Changing a nanobody against a DUF427 domain-containing protein

A phenylalanine lies on a target strand whose backbone is open to hydrogen bonding, and the nanobody (VHH) studied here settles alongside it. The target is the DUF427 domain-containing protein of Magnetospirillum moscoviense, or possibly one domain of it. All structures are computed, and the effect of each change is inferred from those predictions rather than measured.

Target sequence: MPEKPVRAIIIDPRSERISEQVVLPTDAGLSKVIGCQLVQLRVPVNDHVAYTNADVLPPLEERHFVYNDILFSGRMVIVSCDLYTHLDCTLSVEEVGSKVQWAYPVLARDGIRFAVEA

Starting nanobody: DVQLQESGGGSVQAGGSLTLSCTASGLNLRAANNGWYRQAPGKERELIATINPGGIEVYKDSVQGRFIITRDNTGDNTKSTVTLQMNRLKPEDTAVYYCNTLDVPTGKNTWGQGTRVTVSS

Folding the sequences together gives this model.
């Protein structure tokens, strides 16, 4: 069956925004939202699946965040799914935001590291 | 399956240093996130430091500048040594420290058994 558009939550560390958007959860649709050609399935969050860029050498200016104690880089798309199809995300922007900590750059002797507030 | 062994905990006076070590073994550790977490009595477990497959390090603000995470993998990526160097320790750093390995492609987490760190004033 062809994939249909679904409600997703978008985490954007560059703008430090969390928003909701209707996305087509295909490789092409997810790549368009994330802004890259590669999309990797990440650890499920609250019975949901998250997609993000799996580039192990991200651009120097890339931004990062911690969500549910896990470090991610770049934009993330969260949808719900079962074994066979993607479903509307049932998480609210508020709920996701309460579990996100934005990583900010800090100066270190060997270059730039990142920190999150407690 | 990933296997973890933690070491390096103990007691130290405020201002001192400790090095925690976590040896991970598995089939392919090249794509792993590694982290150190801690849990103090009566508190929830919290992230202290993490390092992703690309080498990006993120620290809890209260330990930034004092703690350093490093990772050293064998050439065949079947073993990983993840170290947390803890400097200028404070009594509030007292906790059980846990190492964690996350296999990024599968999302599988493995946790260590914990090692106790006590910082006395």
């Amino acid at each position: 069956m062809p994939e249909k558009p679904v409600r997703a939550i978008i985490i954007d560390p560059r703008s430090e925004r969390i928003s909701e958007q209707v996305v087509l959860p295909t490789d092409a649709g997810l790549s368009k939202v994330i802004g890259c050609q590669l999309v990797q399935l990440r650890v499920p969050v609250n019975d949901h699946v998250a997609y993000t860029n799996a580039d192990v050498l991200p651009p120097l200016e890339e931004r990062h965040f911690v969500y549910n104690d896990i470090l991610f880089s770049g934009r993330m798309v969260i949808v719900s799914c079962d074994l066979y199809t993607h479903l509307d995300c049932t998480l609210s922007v508020e709920e996701v935001g309460s579990k996100v900590q934005w990583a900010y750059p800090v100066l270190a002797r060997d270059g730039i590291r990142f920190a999150v507030e407690a | 399956d990933v296997q973890l062994q933690e070491s390096g905990g103990g007691s130290v006076q405020a201002g001192g240093s400790l090095t925690l070590s976590c040896t991970a073994s598995g089939l392919n550790l090249r794509a792993a996130n590694n982290g150190w977490y801690r849990q103090a009595p009566g508190k929830e477990r919290e992230l202290i430091a993490t390092i992703n497959p690309g080498g990006i390090e993120v620290y809890k603000d209260s330990v930034q500048g004092r703690f350093i995470i490093t990772r050293d993998n064998t050439g065949d990526n079947t073993k990983s040594t993840v170290t947390l160097q803890m400097n200028r320790l404070k009594p509030e750093d007292t906790a059980v420290y846990y190492c964690n390995t996350l296999d990024v492609p599968t999302g599988k987490n493995t946790w260590g058994q914990g090692t106790r760190v006590t910082v006395s004033s």

Residues are numbered sequentially along each chain, not by an antibody scheme. At the start, Glu57 and Tyr59 in the binder's CDR2 and framework Asp61 form backbone hydrogen bonds with the target's Phe114 and Val116, much as neighbouring strands do in a sheet. Other CDR2 residues cover target Leu71, while CDR3 reaches target Ile70. Each mutant is built from the running best, initially this starting design, and compared with it. All changes are in the binder.

1. V58L + G107V. Val58 in CDR2 rests against the target's Leu71, Ala103, Phe114 and Ala115, while Gly107 in CDR3 grazes target Val43. Predicted binding is weaker, and the model cannot place the mutant reliably. Leucine preserves the hydrophobic character of position 58, whereas valine restricts a flexible glycine site, but this pair alone cannot separate their effects.

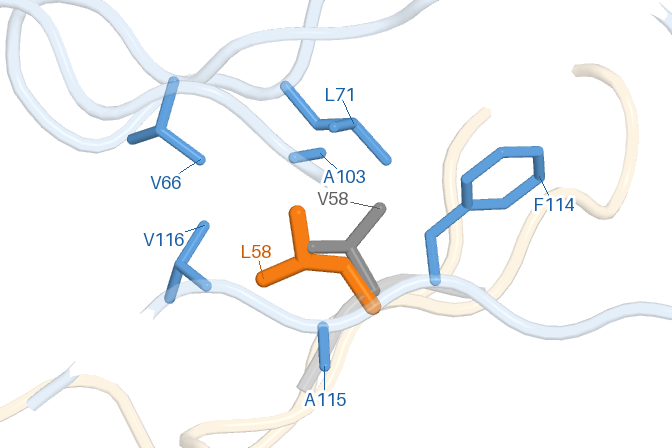
V58L near target Leu71, Phe114 and Ala115, with the old side chain gray, the new one orange and target residues blue. Each close-up shows one of several predicted models, with close polar atoms joined by dashes; the text follows the consensus of the predictions, so the two can differ.

2. P53E + E57L. In CDR2, Pro53 contacts target Val56, and Glu57 pairs its backbone with target Phe114. The mutant underperforms badly in silico, with no trustworthy pose. It puts a charge beside a hydrophobic residue and removes an acid near target Arg113, either of which could be costly.

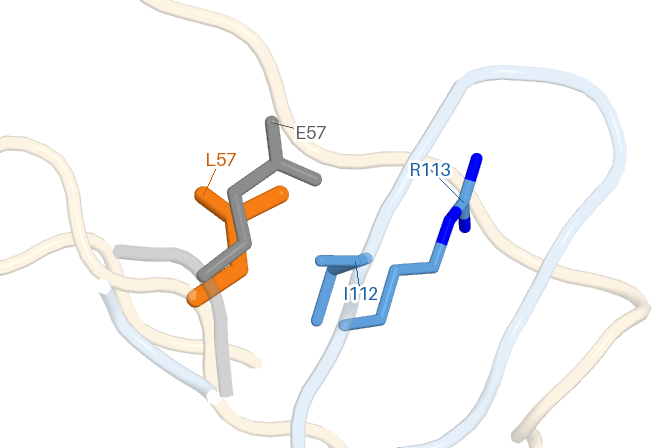
E57L beside target Ile112 and Arg113.

3. V104G + P105G. These CDR3 residues only brush the target, Val104 at Leu41 and Arg42, and Pro105 at Leu41. The mutant underperforms in silico, and its placement is uncertain. So little contact hardly explains the loss, though two new glycines may leave the loop too floppy.

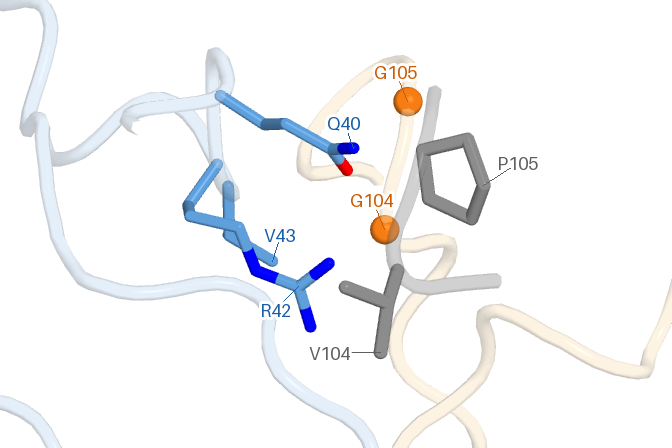
V104G + P105G near target Gln40, Arg42 and Val43.

4. I56P + Y59I. Ile56 lies against the target's His64 and Phe114. Tyr59 leans on target Arg113 and makes backbone bonds to Phe114 and Val116. Predicted binding is much weaker, and no dependable complex emerges. Proline may distort the approach to the paired strand, and isoleucine offers the arginine no flat ring.

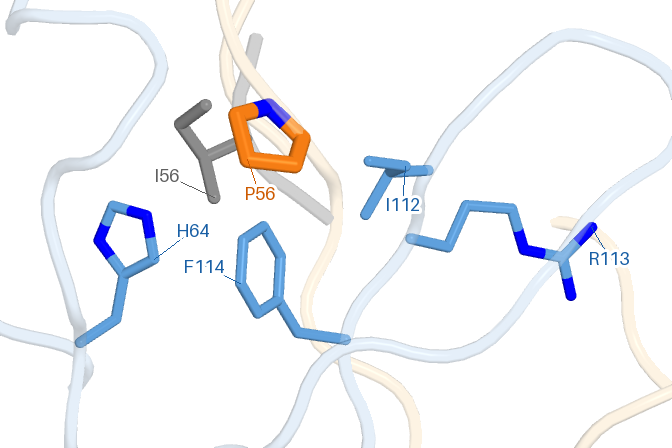
I56P, laid onto the earlier pose, near target His64, Arg113 and Phe114.

5. V58L + P105Y. Val58 sits among the target's Leu71, Ala103, Phe114 and Ala115, and Pro105 skims target Leu41. Predicted binding is stronger, and this mutant becomes the running best. Leu58 keeps Leu71, Phe114 and Ala115, leaves Ala103 and reaches Val66 and Val116, while Tyr105 meets target Val39. The pose also shifts. Binder Asn33 now touches target Ile70, Asn52 hydrogen-bonds to the backbone of target Leu71, and Tyr37 moves its hydrogen bond from the backbone of target Asp69 to the side chain. Binder Thr50 loses Leu71, and Ile56 loses His64. The longer leucine plausibly fills the hydrophobic patch better, although V58L also appears in mutant 1, so the accompanying change matters.

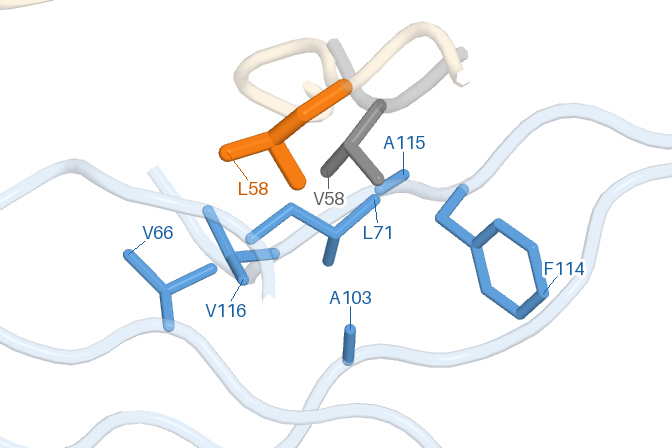
V58L among target Val66, Leu71, Ala103, Phe114, Ala115 and Val116.

6. T106V + G107Y. Both CDR3 residues make only glancing contact with target Arg42. In silico, the mutant underperforms by a wide margin and has no reliable pose. As in mutant 1, Gly107 gains a side chain, so the loop may need glycine's small size or flexibility, though the lost threonine hydroxyl could also matter.

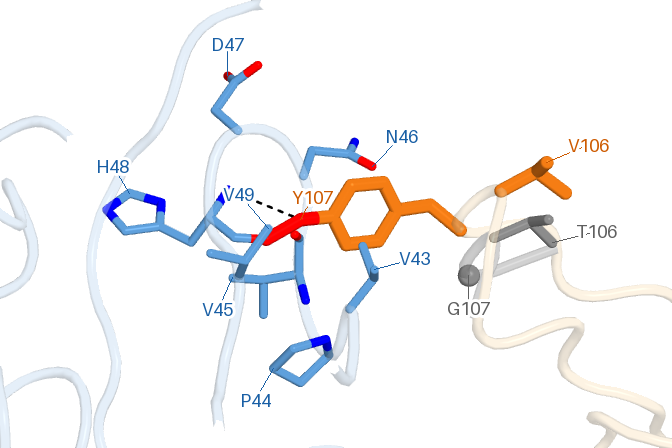
T106V + G107Y near the target stretch from Val43 to Val49.

7. I56N + V104G. Ile56 now contacts the target's Pro58, Leu71 and Phe114, and Val104 rests on target Ile70. Predicted binding weakens sharply, and the model is unsure where the binder sits. Both changes strip hydrophobic surface from hydrophobic contacts, a likely reason for the drop.

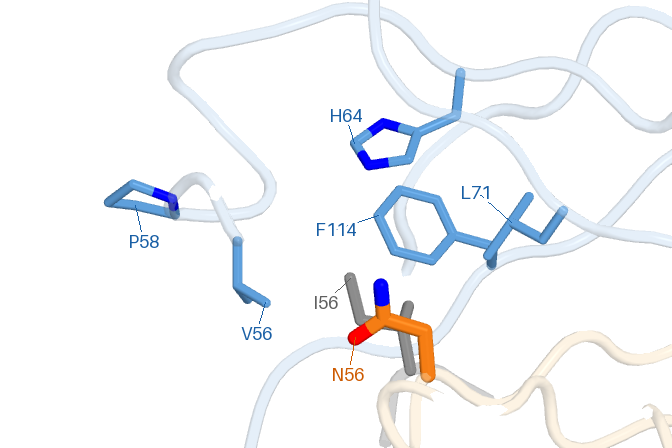
I56N near target Pro58, Leu71 and Phe114.

8. L58Y + Y59L. Leu58 occupies the hydrophobic patch around target Phe114, and Tyr59 lies along target Arg113. The result is far weaker predicted binding, without a credible pose. Tyrosine may be too bulky for the patch, and leucine may be a poor substitute for a ring against the arginine.

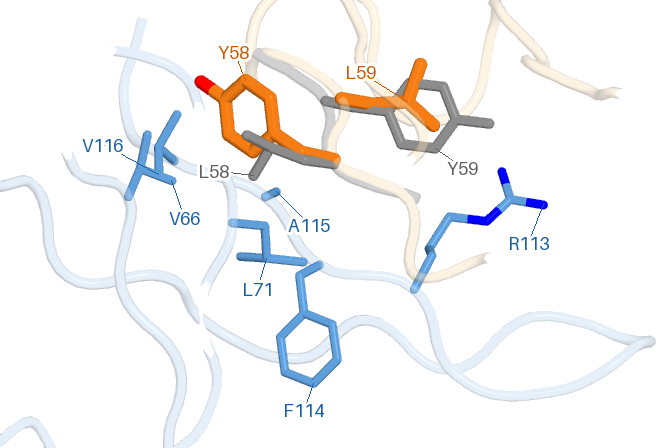
L58Y + Y59L, laid onto the earlier pose, near target Leu71, Arg113 and Phe114.

9. E57D + Y59F. In the running best, Glu57 forms a salt bridge with target Arg113, which Tyr59 also contacts, and both pair with the target's backbone. Conservative as it looks, the mutant underperforms heavily in silico and cannot be placed with confidence. Aspartate is one carbon shorter and may not reach the arginine, but the tyrosine hydroxyl is lost at the same time.

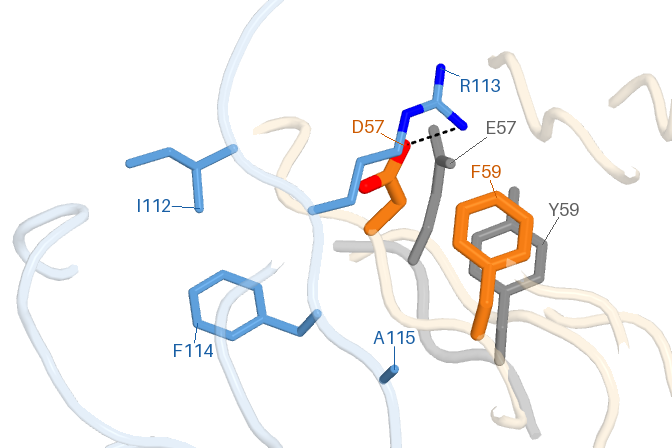
E57D + Y59F beside target Arg113 and Phe114.

10. N33A + L58K. Asn33 in CDR1 touches target Ile70, and Leu58 is surrounded by hydrophobic target side chains. Predicted binding is much weaker, with the pose left in doubt. Burying a lysine's charge there is probably expensive, and alanine may fall short of Ile70.

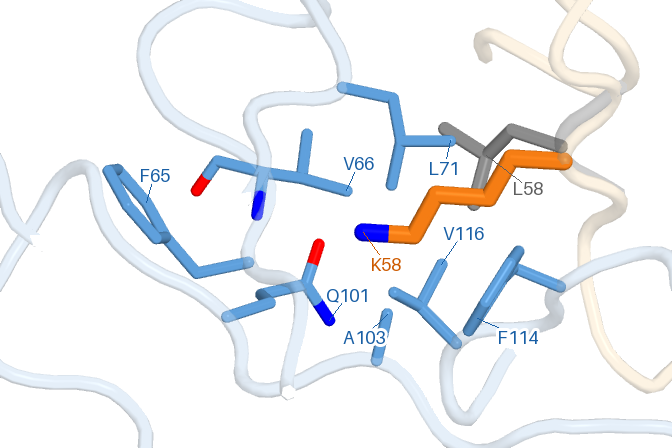
L58K, laid onto the earlier pose, among target Val66, Leu71, Phe114 and Val116.

11. T50A + G107F. Thr50 in CDR2 just reaches target Asp69, and Gly107 grazes target Arg42. This mutant falls far behind in silico, and no convincing complex forms. The sparse contacts say little about why, but the result again fits a need for glycine at 107.

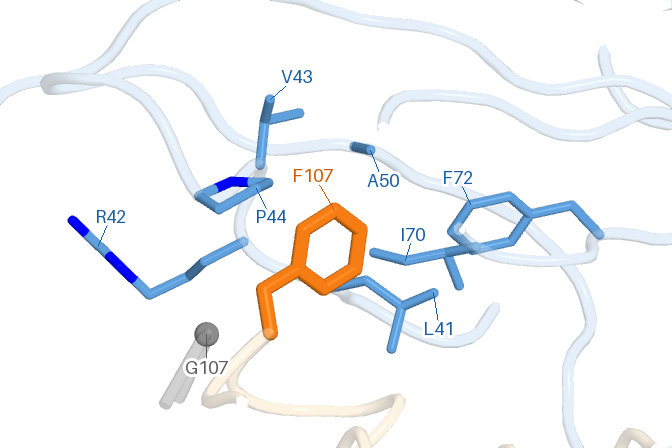
G107F near target Arg42, Pro44 and Ile70.

12. E57T + T106Y. Glu57 holds the salt bridge to target Arg113, while Thr106 brushes target Arg42. Predicted binding drops steeply, and the placement is unreliable. Threonine can still make backbone bonds but has no charge to offer the arginine. The added bulk in CDR3 may contribute too.

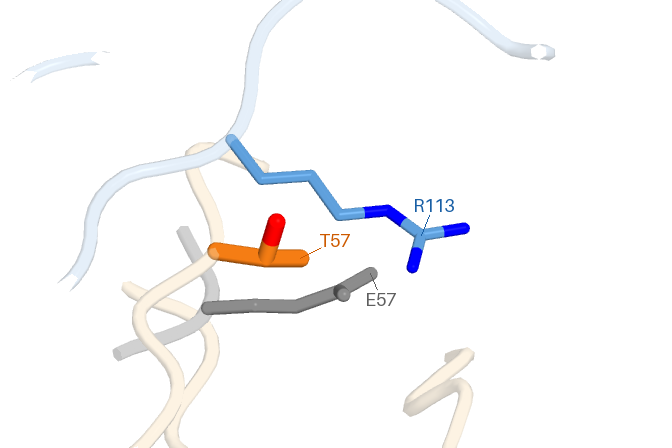
E57T beside target Arg113.

13. L58K + T106Y. Leu58 contacts the target's Val66, Leu71 and Phe114 to Val116, and Thr106 lies at the rim by target Arg42. The mutant strongly underperforms in silico and finds no settled pose. A charge in the hydrophobic patch is again the natural suspect, although both changes have appeared only in losing pairs.

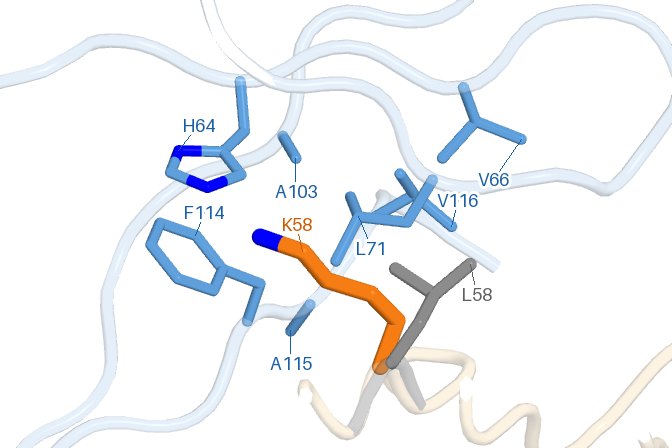
L58K, laid onto the earlier pose, near target Val66, Leu71 and Phe114.

14. I56N + E57T. Ile56 covers the target's Pro58, Leu71 and Phe114, and Glu57 pairs with target Arg113. Much weaker binding is predicted, with no reliable structure for the complex. Small polar residues probably give up both the hydrophobic contact and the salt bridge.

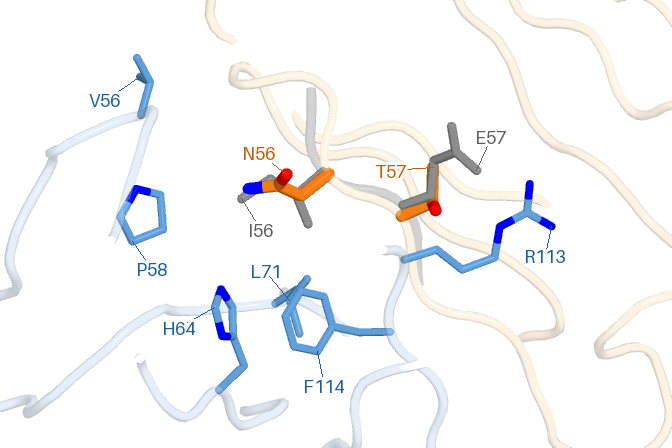
I56N + E57T, laid onto the earlier pose, near target Leu71, Arg113 and Phe114.

15. G54L + L102Y. Gly54 in CDR2 skims target Val56, and Leu102 in CDR3 rests against target Ile70. The mutant underperforms markedly in silico, although it keeps a defined pose. Leu54 only grazes the target's Val56 and Pro58, and Tyr102 still meets Ile70. Binder Glu57 gains packing against target Arg113, while Tyr105 loses target Val39. These modest differences do not explain so large a drop, though replacing the glycine might strain the CDR2 turn.

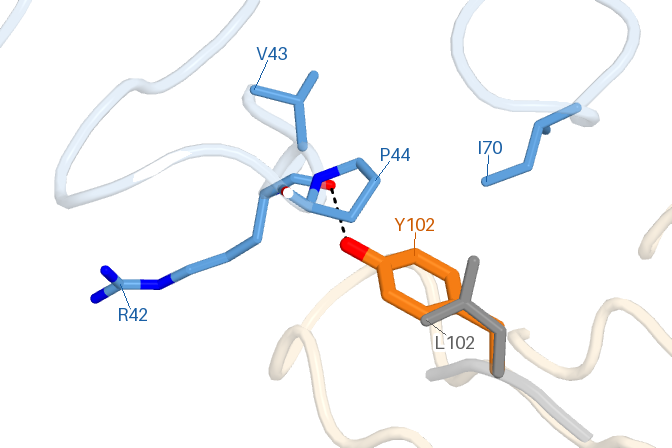
L102Y near target Arg42, Pro44 and Ile70.

16. Y59F + L102I. Tyr59 lies along target Arg113 and bonds to the backbone of Phe114 and Val116, while Leu102 contacts target Ile70. This mutant outperforms the running best in silico and replaces it. Phe59 and Ile102 keep the same partners, so the contacts do not reveal the source of the gain, which may be a subtly better fit. The hydroxyl at 59 appears dispensable, pointing to E57D as the likelier problem in mutant 9.

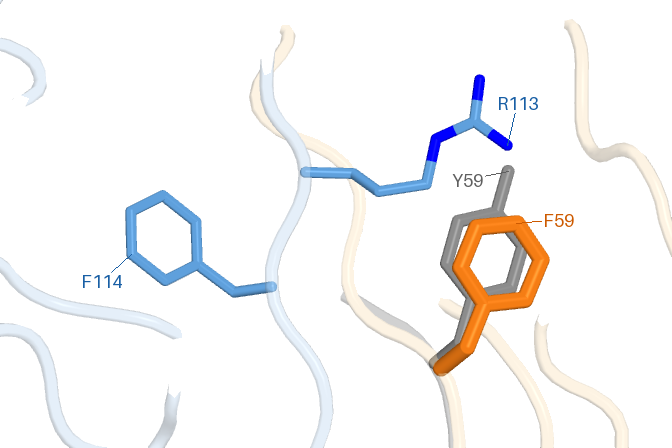
Y59F beside target Arg113 and Phe114.

17. N52V + Y105D. Asn52 in CDR2 hydrogen-bonds to the backbone of target Leu71, and Tyr105 now lies against target Leu41. Predicted binding is far weaker, and the pose becomes uncertain. Valine's side chain cannot make that bond, and aspartate puts a charge where a ring met a hydrophobic residue.

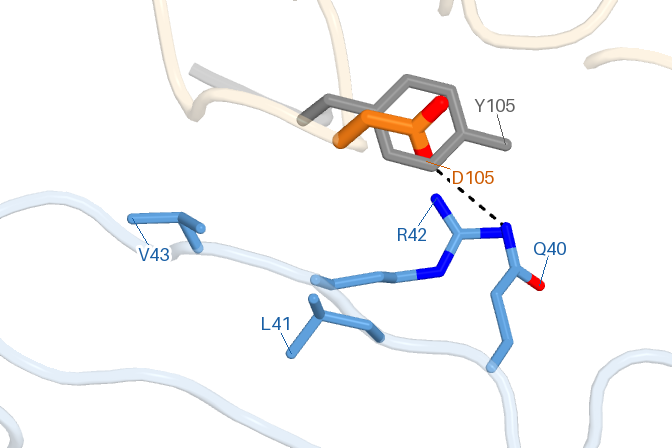
Y105D near target Gln40, Leu41 and Arg42.

18. N33A + N52D. Asn33 touches target Ile70, and Asn52 bonds to the backbone of neighbouring Leu71. The mutant underperforms severely in silico, with no dependable placement. If Asn52 donates its hydrogen bond to a carbonyl, aspartate could no more replace it than valine could. The shortened side chain at 33 may add to the loss.

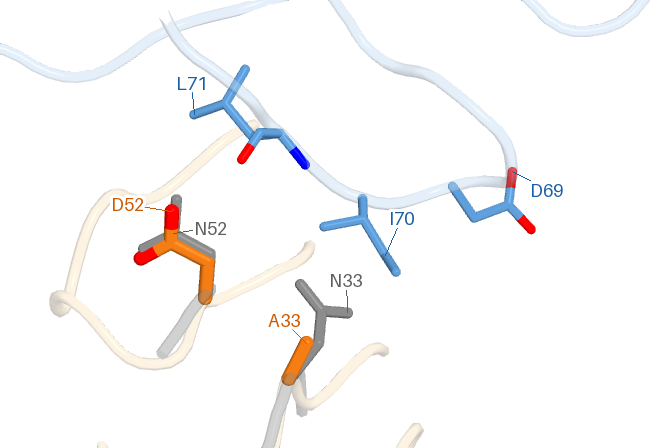
N33A + N52D, laid onto the earlier pose, near target Asp69, Ile70 and Leu71.

The overall best is mutant 16, which carries V58L + Y59F + L102I + P105Y. Its interface is modelled with confidence, and its predicted binding is much stronger than that of the starting design.

Final nanobody: DVQLQESGGGSVQAGGSLTLSCTASGLNLRAANNGWYRQAPGKERELIATINPGGIELFKDSVQGRFIITRDNTGDNTKSTVTLQMNRLKPEDTAVYYCNTIDVYTGKNTWGQGTRVTVSS

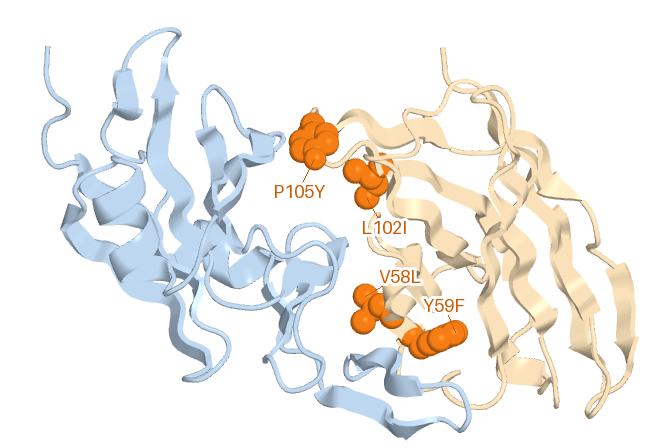
The final complex, with the target pale blue, the binder pale orange and the side chains that differ from the start shown as orange spheres.

Against this target, the predictions favor a binder that pairs its backbone with the Phe114 to Val116 strand through positions 57, 59 and 61. Because every mutant combines two changes, the side-chain preferences are inferences. Leucine at 58 suits the hydrophobic patch of target Val66, Leu71, Phe114, Ala115 and Val116, with isoleucine at 56 beside it. Target Arg113 appears best served by a full-length glutamate at 57 and an aromatic ring at 59.

Around target Ile70, the favored binder has Asn33, Ile102 and Val104, flanked by hydrogen bonds from Tyr37 to target Asp69 and from Asn52 to the backbone of target Leu71. Tyr105 covers target Leu41 at the rim. The predictions argue against charge or a bulky ring at 58, proline or a polar residue at 56, a shorter or uncharged residue at 57, and loss of the amide at 52. They also favor leaving Gly54, Thr106 and Gly107 alone, even though these touch the target only lightly.